Client: How does a small binder grip a shallow-looking stretch of alanines and prolines, with a few larger hydrophobic groups and little to hydrogen-bond with? The site is mostly helical and lies on a muconolactone isomerase domain-containing protein from Anaerolineae.

The target sequence: MKFLASNQMKQAPTAEVMALFPAEQARVAELMAQGVLEKLYVAADYSKAWLVFQAESEEIARQAVESLPLHKFLQVELTPLAEMN

The starting minibinder, with two helices: GKSKAELFKKLIREQNIIQNEIFEAFKRWMDENGASDEEKEEFLEKFKKGRETFEETAEKLLKKLEEEEKEQ

Computed backbone of the complex, before any changes:
């Protein structure tokens, strides 16, 4: 099943937030290698991000989102995606 | 059709490009928002060190993917 995680920054990025970016990318790489994270889209001003997860359940998708270092600075919404093939 | 390892290498390359662009954009943002030289230097060093950690993590994951392909 696929899940869309819609992430929005609550405030402008700070040095603290941006310093976590490489740790975020390391975790993203792990999730992609596991086949859990399929795609990542980031707004040009870095205020929003959309992640497509491939997971067996919403709980697994939520755990993956919550494992990302930046999640605590973001408002996150999970939406199950229909397969339209 | 590419292997998982080849797709992963491409993704790592794309992530490095994005990291370069973010680094330059945020460095500029700090200048425009009055960050001290000390704050900028700390960010630059932490970001660079984080990139080294990212590359080490990516290399380990790539090696695991290559080993899994050999076992199949």
């Amino acid at each position: 099943m696929k899940f869309l995680a819609s992430n929005q920054m609550k405030q402008a990025p700070t040095a603290e937030v941006m310093a976590l970016f490489p740790a975020e990318q390391a975790r993203v790489a792990e999730l992609m290698a596991q086949g859990v994270l399929e795609k990542l889209y980031v707004a040009a001003d870095y205020s929003k991000a959309w992640l497509v997860f491939q997971a067996e359940s919403e709980e697994i998708a939520r755990q993956a989102v919550e494992s990302l270092p930046l999640h605590k600075f973001l408002q996150v919404e999970l939406t199950p995606l229909a397969e339209m093939n | 059709g590419k292997s998982k390892a080849e797709l992963f290498k491409k993704l790592i390359r794309e992530q490095n490009i994005i990291q370069n662009e973010i680094f330059e954009a945020f460095k500029r943002w700090m200048d425009e928002n009055g960050a001290s030289d000390e704050e900028k230097e700390e960010f630059l060093e932490k970001f660079k060190k984080g990139r080294e950690t990212f590359e080490e993590t990516a290399e380990k994951l790539l090696k695991k993917l290559e080993e899994e392909e050999k076992e199949q």

Consultant: Such a surface calls for close hydrophobic fit, with partners for any polar groups that get buried. All structures and outcomes here come from computer prediction, with no laboratory measurement behind them. Each candidate is compared with the baseline, the best design up to that point.

Client: The starting design has no reliable pose, so I18, in its first helix, has no contacts to go on. What does I18M do?

Consultant: It is predicted to stabilize the complex and becomes the baseline. Binder M18 rests against target F21. Unbranched, flexible methionine may fit that ring better than isoleucine can.

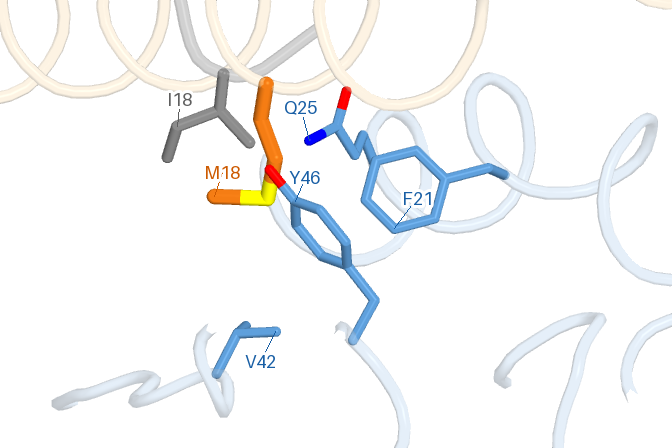
I18M near target F21, Q25, V42 and Y46, with the old side chain gray, the new one orange and target residues blue. In every panel, a dashed line is a polar contact in that particular model; a bond that most other predictions lack is treated as absent in the text.

Client: Binder Q19 touches target F21, P22 and Q25, hydrogen-bonding to Q25. F43, in the second helix, covers target A15, M18 and A19. What about Q19Y+F43W?

Consultant: The modelled interface deteriorates sharply, and no dependable pose remains. Either larger side chain could crowd the surface, but this pair cannot separate their effects.

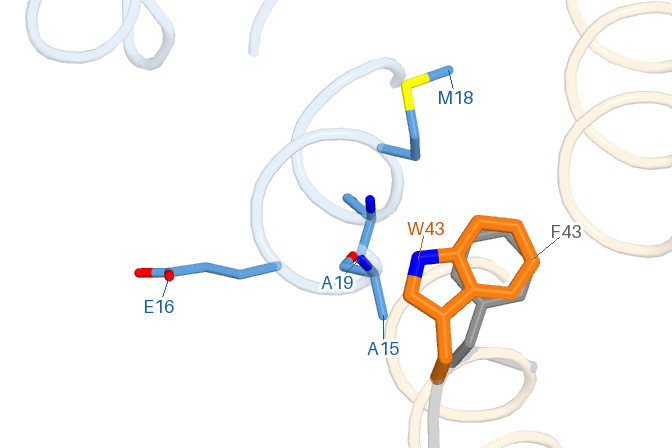
F43W, overlaid on the baseline pose, beside target A15, E16, M18 and A19.

Client: Binder I22 lies against target F21 and Y46. How does I22T fare?

Consultant: It is strongly disfavored by the calculation, and the binder's placement becomes uncertain. Short, polar threonine probably covers too little of those two rings.

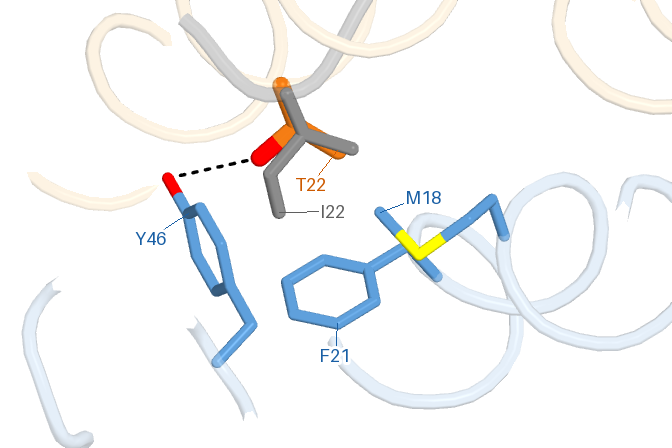
I22T with target M18, F21 and Y46.

Client: And Q19R, at the glutamine that meets target F21, P22 and Q25?

Consultant: Predicted binding is about the same, so Q19 stays. Arginine keeps those contacts and the hydrogen bond to Q25, though binder R51 loses target P22. A flexible chain with a polar tip seems to serve in either form.

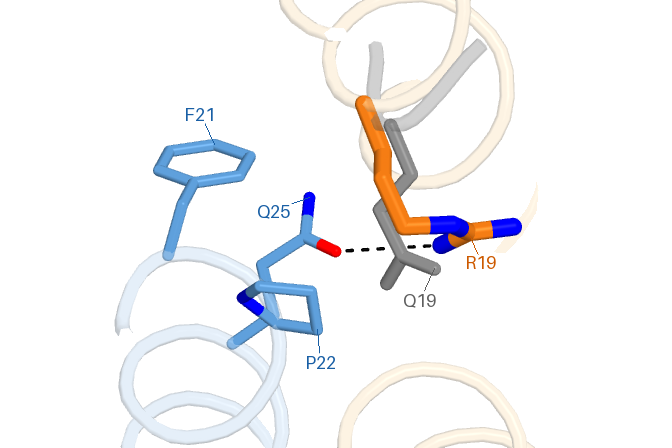
Q19R with target F21, P22 and Q25.

Client: Binder Q15, in the first helix, leans on target Q25. What happens with Q15L?

Consultant: This candidate is predicted to bind more tightly and is the new baseline. Leucine touches the same residue, so the contacts alone don't explain the gain. It may be easier to bury than an unpaired amide.

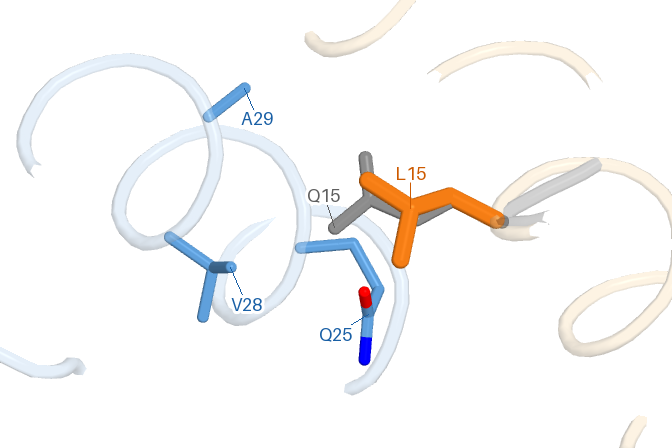
Q15L with target Q25, V28 and A29.

Client: Nearer the start of that helix, F8 sits on target A29. What of F8Q?

Consultant: The calculation shows no clear preference, and F8 is retained. Glutamine hydrogen-bonds to the backbone of target A29, while binder L61 loses target A33. The new bond may offset the lost packing.

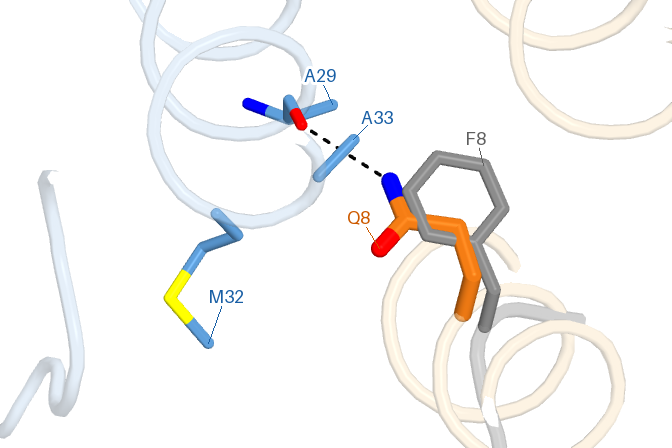
F8Q with target A29, M32 and A33.

Client: Binder F26 covers target T14, A15 and M18, and L61, in the second helix, covers target A29, E30 and A33. How about F26Y+L61F?

Consultant: The pair is predicted to diminish binding and is dropped. Y26 keeps its contacts and hydrogen-bonds to the backbone of target A15. Binder F8 gains target A33, and Q19 regains a hydrogen bond to target Q25. However, F61 misses target A29, and binder T57 loses target E30. The ring at 61 may disturb the second helix's fit, though neither substitution is isolated.

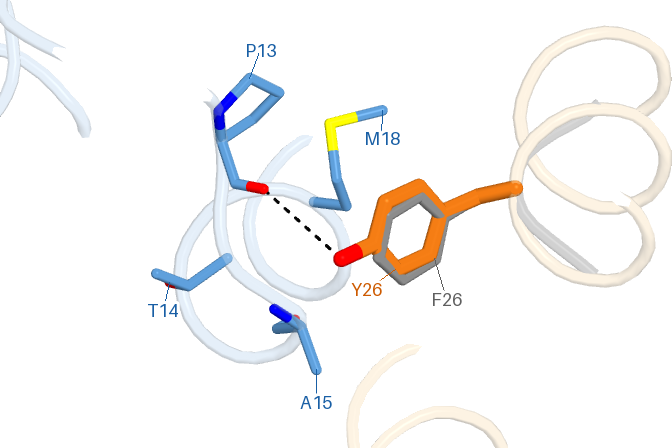
F26Y with target P13, T14, A15 and M18.

Client: What about F26T+K70A? F26 has those same three partners, and K70, near the binder's end, has no persistent target contact.

Consultant: The modelled interface is essentially unchanged, as is the baseline. T26 keeps target A15 and M18 but loses T14, and A70 stays out of contact. Binder M30 now reaches target A15, perhaps compensating for the missing ring.

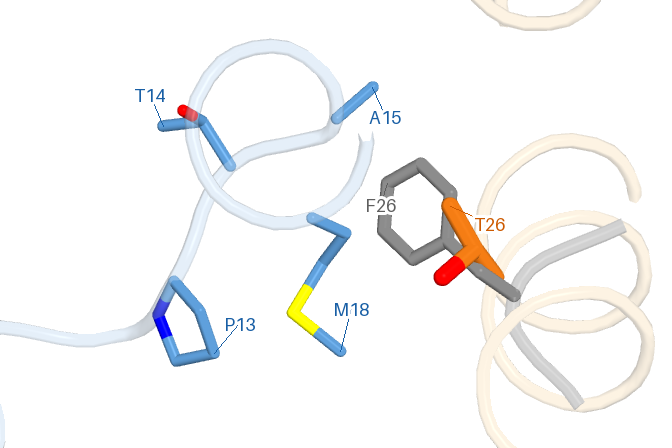
F26T with target P13, T14, A15 and M18.

Client: Binder E21 hydrogen-bonds to target Y46, and T57, in the second helix, rests on target A26 and E30. What does E21L+T57N do?

Consultant: It is predicted to destabilize the complex greatly, so both are left out. L21 touches Y46 but cannot hydrogen-bond to it, and N57 only grazes its two partners. Either loss could be responsible.

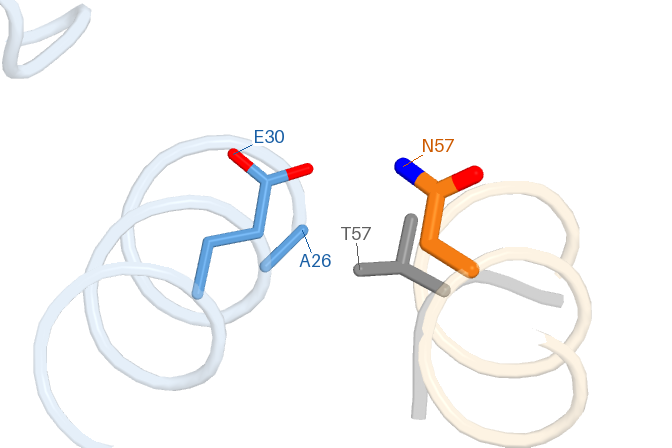
T57N with target A26 and E30.

Client: In this baseline, I22 meets target M18, F21 and Y46, and F43 meets target A15, M18 and A19. And I22L+F43L?

Consultant: That candidate is predicted to bind far more weakly. L22 loses target M18, and L43 keeps only A15. Binder M18, F26 and F47 lose target F21, T14 and A19 respectively, while binder E21 gains packing on target Y46 and W29 on target T14. Packing appears to loosen widely, though the share of each substitution is unknown.

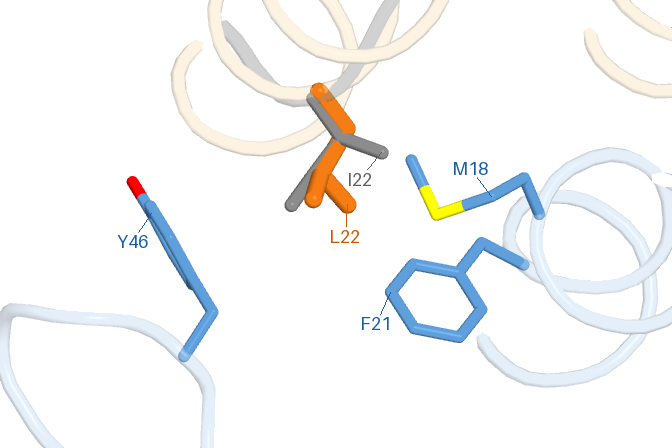
I22L with target M18, F21 and Y46.

Client: What about Q19Y alone, where the glutamine lies against target F21, P22 and Q25?

Consultant: The calculation heavily disfavors it and yields no trustworthy pose. Since arginine is tolerated, the likely problem is the broad, rigid ring. This substitution could account for the Q19Y+F43W result, leaving F43W itself unresolved.

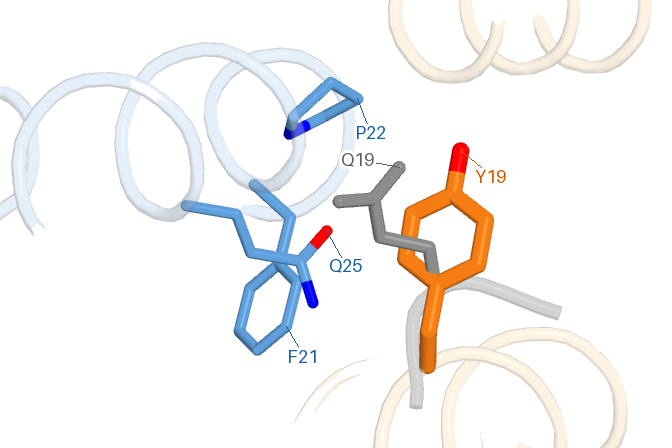
Q19Y with target F21, P22 and Q25.

Client: In the second helix, F47 contacts target A19 and P22, and F54 contacts target Q25 and A26. How does F47W+F54V fare?

Consultant: The modelled interface deteriorates severely, with no well-defined pose, and both phenylalanines stay. Tryptophan might crowd one spot or valine leave a gap at the other.

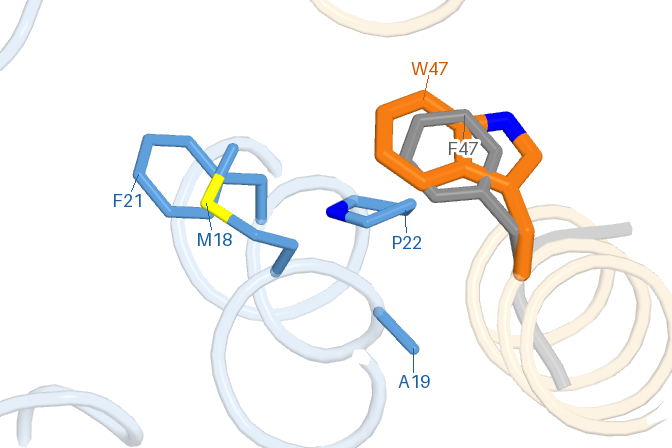
F47W with target M18, A19, F21 and P22.

Client: Take E21D+I22K. Binder E21 hydrogen-bonds to target Y46, and I22 touches target M18, F21 and Y46.

Consultant: Together they are predicted to boost binding, and both enter the baseline. D21 keeps the hydrogen bond and also packs against Y46. K22 keeps all three contacts and hydrogen-bonds to the backbone of Y46. Binder F8 gains target A33, and F47 trades target A19 for M18. Lysine's long carbon chain plausibly supplies the coverage threonine lacks while its tip finds a polar partner, but the credit belongs to the pair.

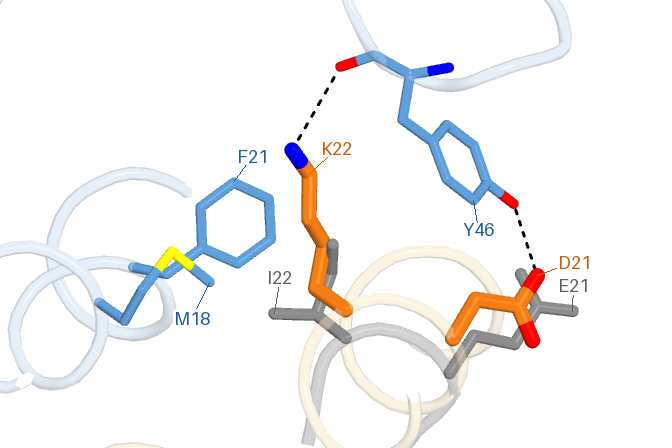
E21D+I22K with target M18, F21 and Y46.

Client: Early in the first helix, K4 has no lasting target contact and L11 touches target M32. What about K4R+L11F?

Consultant: The modelled interface improves, and both are carried forward. R4 hydrogen-bonds to the backbone of target A33, F11 spans target V28, M32 and L40, and binder F8 also reaches M32. The ring seems to fill a hydrophobic patch while arginine secures the helix end, and either may drive the gain.

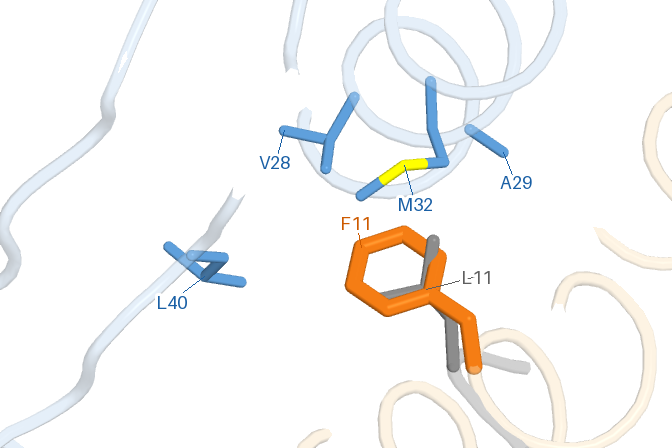
L11F with target V28, A29, M32 and L40.

Client: Binder K46, in the second helix, rests on target A19. What does K46A do?

Consultant: It makes little predicted difference, so K46 remains. Alanine scarcely reaches A19, which suggests that this contact contributes little.

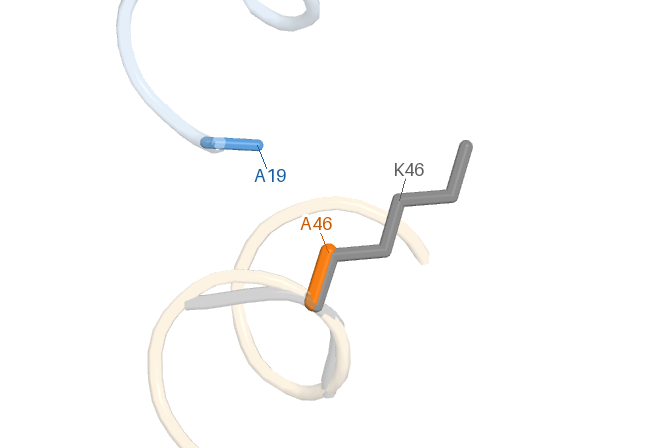
K46A with target A19.

Client: Along that helix, R51 touches target P22, and E66 has no regular target contact. And R51M+E66Q?

Consultant: Predicted binding holds roughly level, and neither is adopted. M51 still meets P22, Q66 stays out of contact, and binder Q19 loses P22. The carbon chain at 51 probably matters more than its charge.

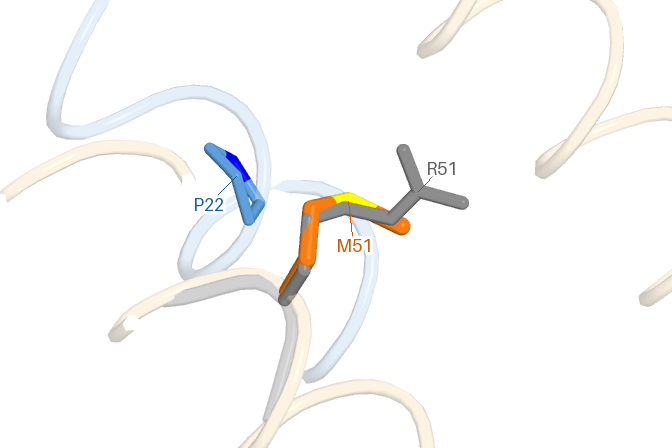
R51M with target P22.

Client: Which design comes out best overall?

Consultant: The one carrying K4R+L11F+Q15L+I18M+E21D+I22K. It is far more favored by the calculation than the start, and its modelled interface is confident.

Its sequence: GKSRAELFKKFIRELNIMQNDKFEAFKRWMDENGASDEEKEEFLEKFKKGRETFEETAEKLLKKLEEEEKEQ

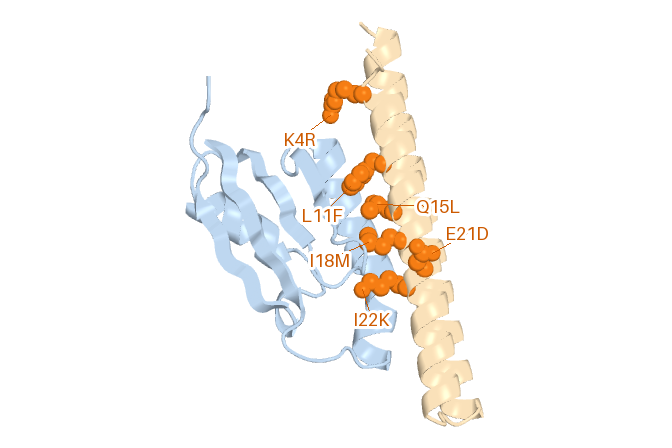
The whole final complex, with the target pale blue, the binder pale orange and side chains that differ from the start as orange spheres.

Client: So what does this target want from a binder?

Consultant: The predictions favor hydrophobic coverage with hydrogen bonds at its edges. On the first helix, that means methionine at 18 against target F21, V42 and Y46, leucine at 15 over target Q25, and a flexible glutamine or arginine at 19. Two pairs are favored as units: D21 with K22 around target Y46, and R4 with F11 around target V28, M32, A33 and L40.

On the second helix, the favored design keeps F43, F47, F54, T57 and L61 along the target helix from A15 to A33. Every candidate altering them is predicted to bind more weakly, though always with another substitution present. Binder positions 8, 26, 46 and 51 look more forgiving, as do 66 and 70, away from the interface.

The clearest things to avoid are tyrosine at 19 and threonine at 22. The predictions also argue, less directly, against giving up the hydrogen bond from position 21 to target Y46 or resizing the second helix's phenylalanines.